# Antibody Fv variants at the strand face of Lar

The binder covers a surface of β-strands and adjoining loops, with a helix at its edge, on the restriction alleviation protein Lar from Eubacteriales. This surface mixes hydrophobic side chains with acidic residues and accessible backbone groups.

Target sequence: MEIYEMIDLQDCPRCLGPSLLEEVDHGFYVTCMDCGCQSATFRYNNDEDKLEAAKKTAELWNTGKVIYTGYGD

Starting antibody Fv: VH: QVQLVQSGAEVKKPGASVKVSCKASGYRFKRYVIHWVRQAPGQGLEWMGYILPENGYTKYNEKFKGKATMTSDTSASTAYMELSSLRSDDTAVYYCARWPLISLRSVYWGQGTTVTVSS VL: DIVMTQSPSTLSASVGDRVTITCKASQSAGRNLAWYQQKPGKAPKLLISDATSLQSGVPSRFSGSGSGTEFTLTISSLQPDDFATYFCQQNPGHRVTFGQGTKLEIK

Predicted complex (target, then binder):
Amino acid sequence: MEIYEMIDLQDCPRCLGPSLLEEVDHGFYVTCMDCGCQSATFRYNNDEDKLEAAKKTAELWNTGKVIYTGYGD
Amino acid sequence: QVQLVQSGAEVKKPGASVKVSCKASGYRFKRYVIHWVRQAPGQGLEWMGYILPENGYTKYNEKFKGKATMTSDTSASTAYMELSSLRSDDTAVYYCARWPLISLRSVYWGQGTTVTVSS
Amino acid sequence: DIVMTQSPSTLSASVGDRVTITCKASQSAGRNLAWYQQKPGKAPKLLISDATSLQSGVPSRFSGSGSGTEFTLTISSLQPDDFATYFCQQNPGHRVTFGQGTKLEIK
């Protein structure tokens, strides 16, 4: 089962838009595809920690702990 | 190895439409957005929008709403961008590209597709 | 939208020169800015991400600096392969804008 299939994401806590879990440079974050809110990034050092990093990122997002990117419309 | 391979050059008359394809390989196609960017002759780059193949979600630059339609076929690992009601000022090179929504640490560009609109 | 304004529009220089290209944002971009090199008939090549992070395989003579509204790309000692057009890009996914470009020409 892929990590992305093991992660349950709520819609964006700011605007209710669709959310996306992205992996960049051995780190995971969640972002809103509509308004650009994002969670903090959790990095991992080895494959054993990868799923836990993704879960921690999703937990921040699902509890509304987001940072605004400063991205205006 | 990530690759984005686009369809060949197109010559069209005003009023026609065109559908450019972007075939992806070397990664999980449905999990990453595909951006479309155009470059008119001698001009800079203009972002047109993106699509996430997994759910079909699209975001368009307002300038291109009604002109461009982005779609994808996950089973073919291919993204498409259709331009309708072509005009001479739609003449440009059109690129597909893959980069994350809020980071540019993993960027891949297609080779570009030249669309020429002339009577 | 954030407008990205590059200066100069054209820059003439000789091999070995130190060159600087500036990109100004109409609103703060934080560190969310990238630099590209583009040669005729080719797709853009990413040089620098996050304002300062040099991409793998890019020569160390390229460097980026700045944050907020003003960013610079510096080539410390210009090489023949560096004559090209350079673009900045702000915010890599949601509201993507590019600078108009700077053409770096041989003097």
């Amino acid at each position: 089962m892929e990590i992305y299939e093991m992660i349950d994401l709520q819609d964006c806590p700011r605007c209710l838009g669709p959310s996306l879990l992205e992996e960049v440079d051995h780190g995971f974050y969640v972002t809103c595809m509509d308004c650009g809110c994002q969670s903090a990034t959790f990095r991992y050092n080895n494959d054993e920690d990868k799923l836990e990093a993704a879960k921690k990122t999703a937990e921040l997002w699902n509890t509304g702990k987001v940072i605004y990117t400063g991205y205006g419309d | 190895q990530v690759q984005l391979v686009q369809s060949g050059a197109e010559v069209k008359k005003p009023g026609a439409s065109v559908k450019v394809s972007c075939k992806a390989s070397g990664y999980r196609f449905k999990r990453y957005v595909i951006h479309w960017v155009r470059q008119a002759p001698g001009q800079g780059l203009e972002w047109m929008g993106y699509i996430l193949p997994e759910n079909g979600y699209t975001k368009y630059n307002e300038k291109f709403k009604g002109k461009a339609t982005m779609t994808s076929d996950t089973s073919a690992s291919t993204a498409y961008m259709e331009l309708s009601s072509l005009r001479s000022d739609d003449t440009a090179v059109y690129y597909c590209a893959r980069w994350p929504l809020i980071s540019l640490r993993s960027v891949y560009w297609g080779q570009g597709t030249t669309v020429t609109v002339s009577s | 939208d954030i407008v990205m304004t590059q200066s100069p529009s054209t820059l003439s220089a000789s091999v070995g020169d130190r060159v600087t290209i500036t990109c100004k944002a109409s609103q703060s971009a934080g560190r969310n800015l990238a630099w590209y090199q583009q040669k005729p008939g080719k797709a853009p090549k990413l040089l620098i991400s996050d304002a300062t992070s040099l991409q793998s395989g890019v020569p160390s003579r390229f460097s980026g600096s700045g944050s907020g509204t003003e960013f610079t790309l510096t080539i410390s000692s210009l090489q023949p392969d560096d004559f090209a057009t350079y673009f900045c890009q702000q915010n890599p996914g949601h509201r993507v804008t590019f600078g108009q470009g700077t053409k770096l020409e041989i003097k």

All structures and outcomes here are computed, so each verdict reflects a predicted interface and no measured affinity. Numbering is sequential along each chain and follows no antibody scheme. Binder residues are marked heavy or light, and all others belong to Lar. Each candidate is made from and compared with the running best, initially the starting design.

## CDR-H2 beside Lar P18 and M33

Variant heavy Y57F behaves in the model as a compromised binder. Phenylalanine rests against Lar P18 and M33 just as tyrosine does, while heavy S103 loses its contact with Lar V24. The deleted hydroxyl has no evident hydrogen-bond partner, so the local contacts do not explain the decline.

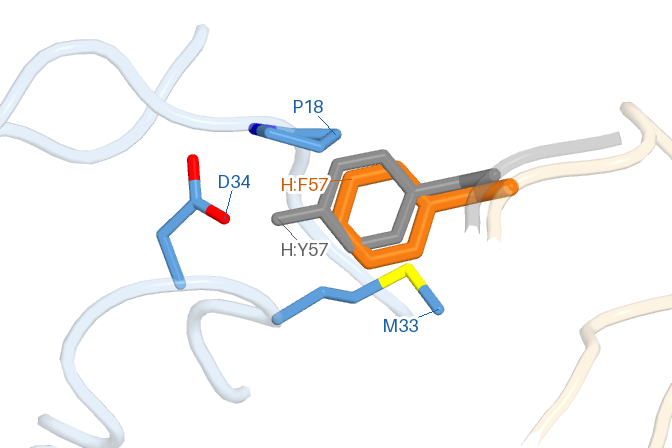
Heavy Y57F near Lar P18, M33 and D34, with the old side chain in gray, the new one in orange and target residues in blue. Throughout, dashed lines are the polar contacts of just the one model drawn; the description keeps to bonds found in a majority of the models.

Heavy Y57V versus the running best gives a large predicted advantage to the running best. The tyrosine ring covers Lar P18 and M33, whereas the valine candidate cannot be placed reliably on the target. A short, β-branched side chain may lack the reach to cover this hydrophobic patch.

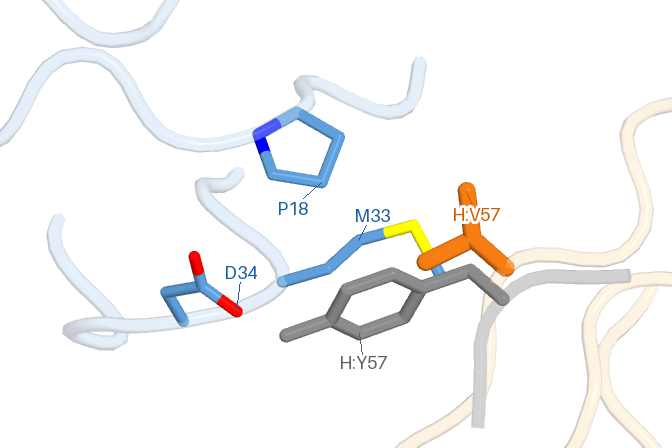
Heavy Y57V with Lar P18, M33 and D34.

## CDR-H3 and CDR-H1 along the strands and helix

Checked in silico, heavy P100Y looks like a downgrade. Proline in CDR-H3 sits against Lar V24, and with tyrosine no dependable binding pose emerges. Proline is compact and restricts the backbone, so the mutation may both loosen the loop and crowd the site.

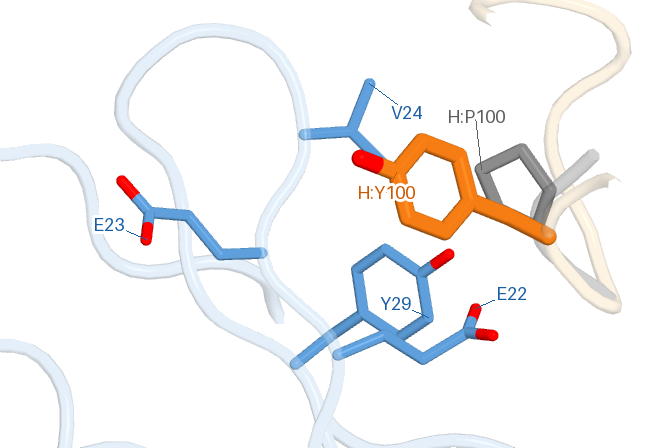
Heavy P100Y with Lar E22, E23, V24 and Y29.

Heavy Y32H probably improves binding, according to the prediction. Neither residue at this CDR-H1 position touches Lar consistently. Elsewhere, light S28 gains a backbone-to-backbone hydrogen bond with Lar G72, and light P92 settles against Lar G70. The effect appears indirect, perhaps a change in how the Fv is seated. Heavy Y32H is carried forward into the running best.

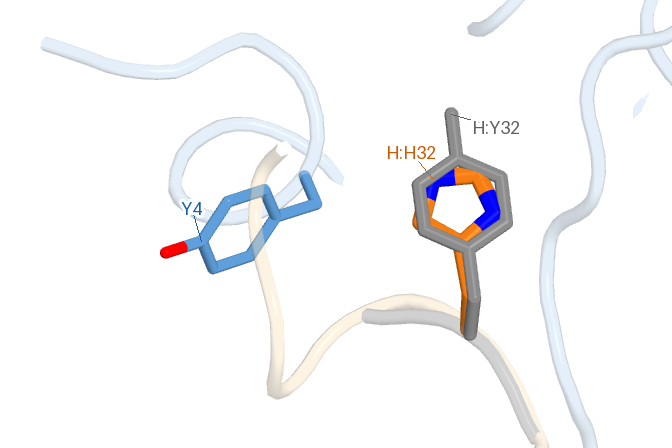
Heavy Y32H with Lar Y4.

Heavy R31M is predicted to be a large setback. Arginine lies against the helix residue Lar Y4 and hydrogen-bonds to the backbone of Lar L21. Methionine preserves the packing but has no side-chain donor, and the bond disappears, along with the new light S28 and P92 contacts. This suggests that arginine's polar tip helps anchor CDR-H1 to the strand.

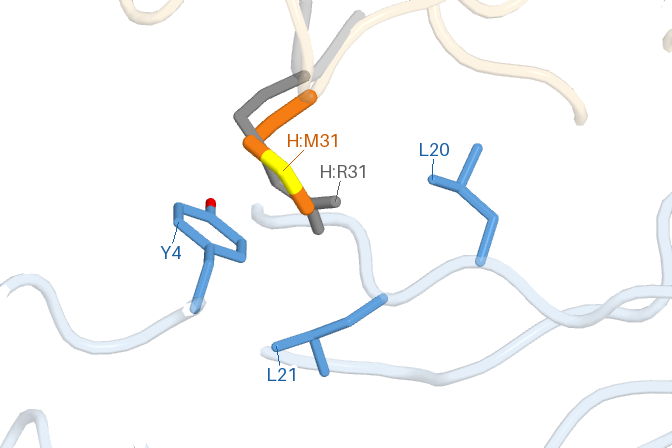
Heavy R31M with Lar Y4, L20 and L21.

## The surface around Lar T31 and M33

Variant heavy L101Y is modelled as a severely compromised binder. Leucine nestles among Lar L20, E22, T31 and M33, and its backbone hydrogen-bonds to Lar E22. The tyrosine candidate yields no trustworthy pose. A long, rigid ring ending in a hydroxyl plausibly fits poorly in a space that accommodates a branched aliphatic group.

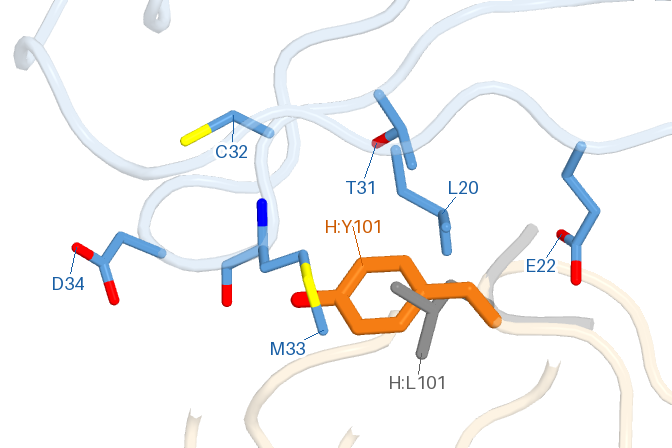
Heavy L101Y with Lar L20, E22, T31 and M33.

Between heavy Y50W and the running best, computed binding strongly favors the running best. This CDR-H2 tyrosine both touches Lar M33 and hydrogen-bonds to its backbone, while tryptophan keeps only the packing. Heavy Y57 gains packing and a hydrogen bond with Lar D34, but heavy L101 no longer rests on Lar E22, and the light S28 and P92 contacts vanish. The larger indole apparently cannot reproduce the geometry of the hydroxyl bond.

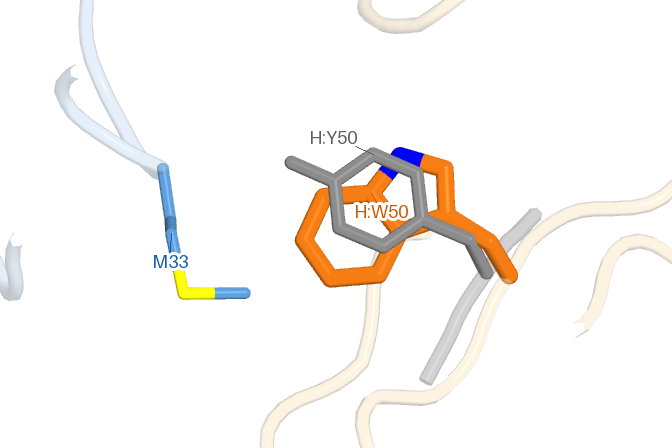
Heavy Y50W with Lar M33.

In silico, heavy I102Y looks like a major downgrade. Isoleucine fits against Lar Y29, T31 and Q38. Tyrosine exchanges Lar T31 for Y71 and bonds through its own backbone to Lar Y29. Salt bridges appear from heavy R28 to Lar E5 and from heavy K59 to Lar D34, yet light H94 loses its hydrogen bond to Lar T31, and the light S28 and P92 contacts go too. The ring may disturb the fit around Lar T31 more than the new interactions can repay.

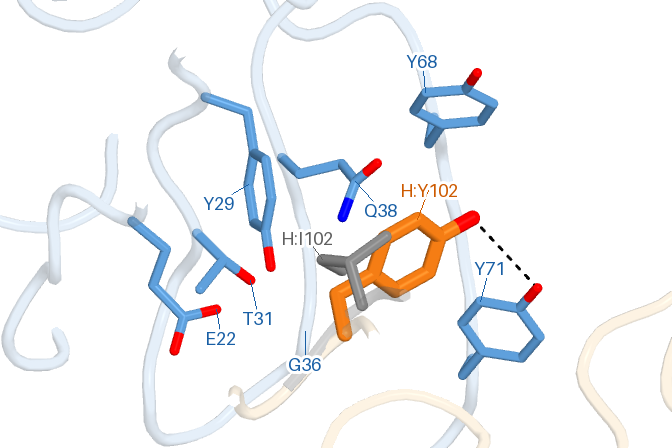
Heavy I102Y with Lar Y29, T31, Q38 and Y71.

Light H94Y probably makes little difference to predicted binding. Histidine in CDR-L3 touches Lar T31, M33 and G36, with hydrogen bonds to Lar T31 and the backbone of Lar C32. Tyrosine instead lies along Lar D34, C35 and G36 and bonds to the backbone of Lar C35. Heavy K59 gains a salt bridge to Lar D34, while the light S28 and P92 contacts are lost. Gains and losses seem to balance, and the running best keeps histidine.

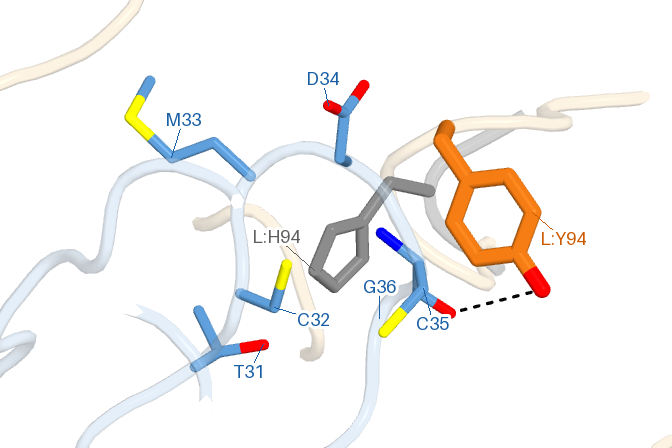
Light H94Y with Lar T31 through G36.

Heavy L101F is likely a setback, by the model's estimate. Phenylalanine retains leucine's contacts with Lar L20, T31 and M33 and the backbone hydrogen bond, but stops packing against Lar E22. Heavy I102 parts from Lar T31, heavy S103 from Lar V24, and light S28 from Lar G72. Taken with the tyrosine result, this suggests that aromatic bulk unsettles the loop and that a hydroxyl adds to the cost.

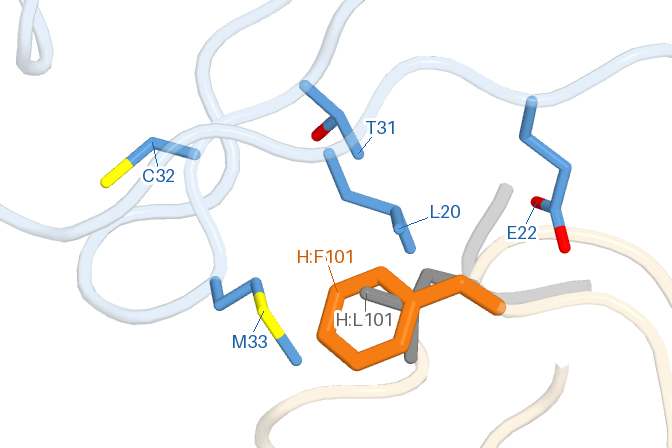
Heavy L101F with Lar L20, E22, T31 and M33.

## CDR-H3 at Lar V24, D25 and Y29

Variant heavy P100N behaves in the prediction as a badly compromised binder. Asparagine gives up proline's contact with Lar V24, touching Lar E22 and hydrogen-bonding to Lar Y29 instead. The pose shifts: light H94 gains a bond to the backbone of Lar M33, but heavy S103 and R105 leave Lar V24, and heavy L101 loses its packing with Lar E22. Both replacements tried are consistent with proline holding CDR-H3 in a shape that suits this strand.

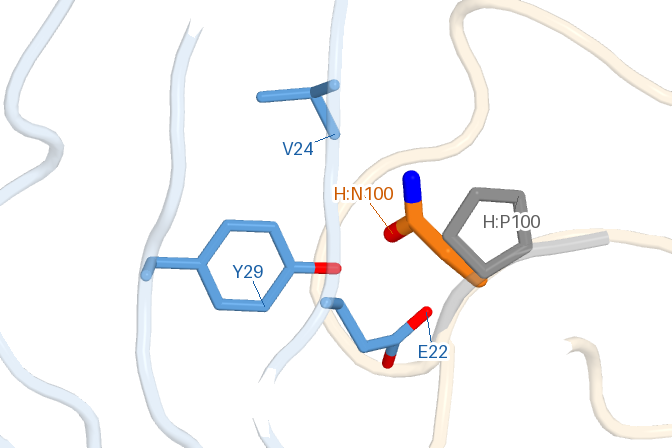
Heavy P100N with Lar E22, V24 and Y29.

Heavy S106E versus the running best gives the predicted advantage to the variant. Serine makes no lasting contact with the target, whereas glutamate hydrogen-bonds to the backbone of Lar D25. Its extra length presumably brings a carboxylate within reach of a backbone amide, despite the acidic side chain nearby. The gain comes even though heavy L101 loses contact with Lar L20 and light P92 with Lar G70. Heavy S106E joins heavy Y32H in the running best.

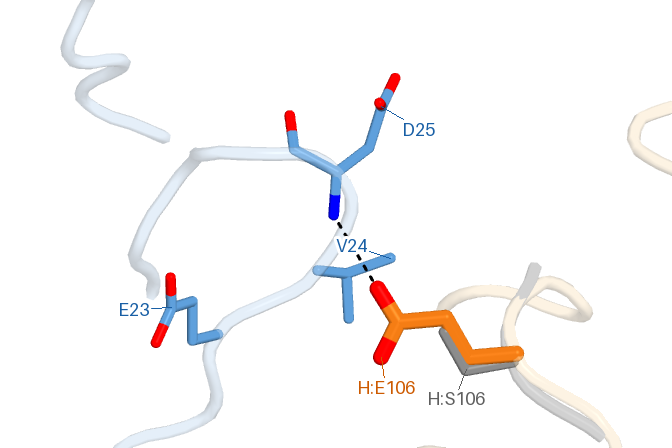
Heavy S106E with Lar E23, V24 and D25.

Checked computationally, heavy I102L looks like an upgrade. Leucine keeps isoleucine's packing against Lar Y29, T31 and Q38 and adds a hydrogen bond from its backbone to Lar Y29. Moving the branch one carbon outward may let the main chain approach without added bulk. Tyrosine makes that bond too, so the benefit seems to depend on also preserving the fit. Heavy I102L is carried forward.

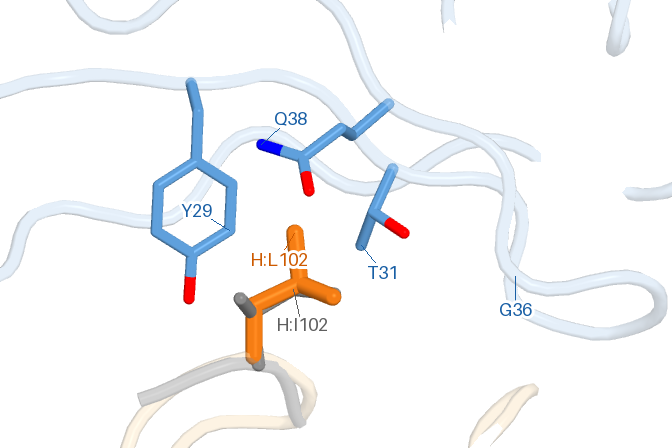
Heavy I102L with Lar Y29, T31, G36 and Q38.

## The patches at Lar P18 and Q38

Heavy Y57I is expected to be a setback. In the running best, tyrosine spans Lar P18, M33 and D34. Isoleucine reaches only Lar P18 and M33, and light I2 loses contact with Lar Y71. Phenylalanine, valine and isoleucine all trail tyrosine, which suggests that its full length and polar end matter beyond hydrophobicity alone.

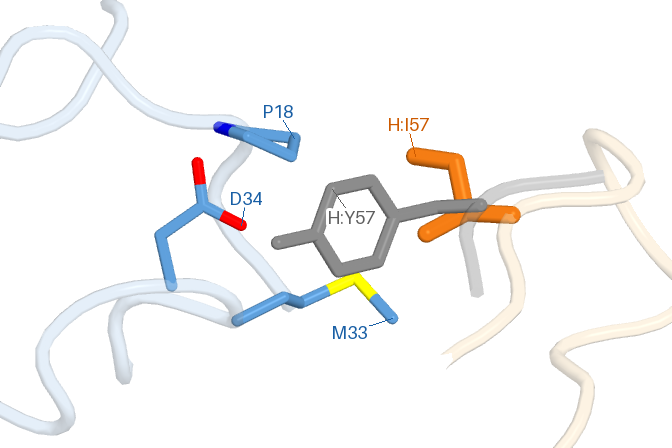
Heavy Y57I with Lar P18, M33 and D34.

Heavy L102F probably impairs binding, and by a wide computed margin. Phenylalanine still touches Lar Y29, T31 and Q38 and extends to Lar G36, but leucine's backbone hydrogen bond to Lar Y29 is gone. Since tyrosine fares poorly even with that bond, ring size or shape is the more plausible shared cause.

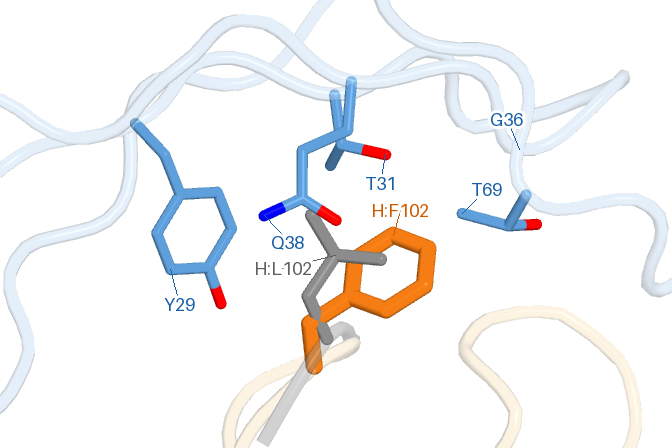
Heavy L102F with Lar Y29, T31, G36 and Q38.

## The whole interface

The highest-ranked design in the series carries heavy Y32H + S106E + I102L. It is predicted to bind far better than the starting design, and its interface is modelled with confidence.

Final sequence: VH: QVQLVQSGAEVKKPGASVKVSCKASGYRFKRHVIHWVRQAPGQGLEWMGYILPENGYTKYNEKFKGKATMTSDTSASTAYMELSSLRSDDTAVYYCARWPLLSLREVYWGQGTTVTVSS VL: DIVMTQSPSTLSASVGDRVTITCKASQSAGRNLAWYQQKPGKAPKLLISDATSLQSGVPSRFSGSGSGTEFTLTISSLQPDDFATYFCQQNPGHRVTFGQGTKLEIK

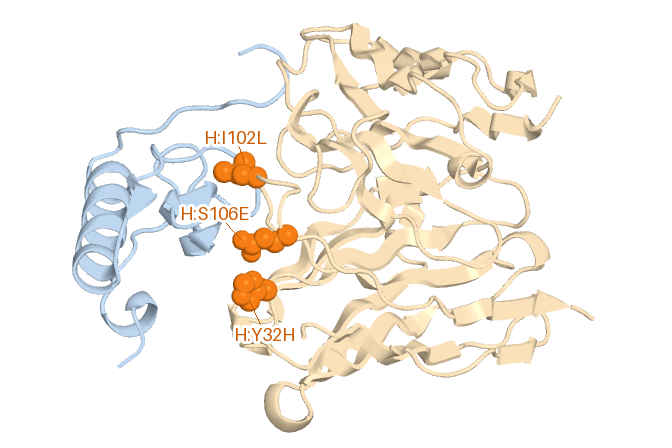
The final complex, with Lar in pale blue, the binder in pale orange and side chains that differ from the start as orange spheres.

The predictions favor a compact, aliphatic CDR-H3 against the Lar strands: proline at heavy 100 beside Lar V24, and leucines at heavy 101 and 102 over Lar Y29, T31 and M33. In CDR-H2, they favor tyrosine at heavy 57, which covers Lar M33 together with heavy L52.

Around that core, they favor polar side chains that reach the target backbone: heavy R31 to Lar L21, heavy Y50 to Lar M33 and heavy E106 to Lar D25. Light 94 accepts histidine or tyrosine, each with its own backbone partner, and histidine is preferred over tyrosine at heavy 32 without any steady contact. Heavy R28 and R105 form salt bridges with Lar E2 and D25, respectively, although no candidate tests their importance.

The predictions disfavor aromatic rings at heavy 100 to 102, asparagine in place of the proline, shorter side chains at heavy 57, and mutations at heavy 31 or 50 that keep the packing but give up a hydrogen bond to the Lar backbone.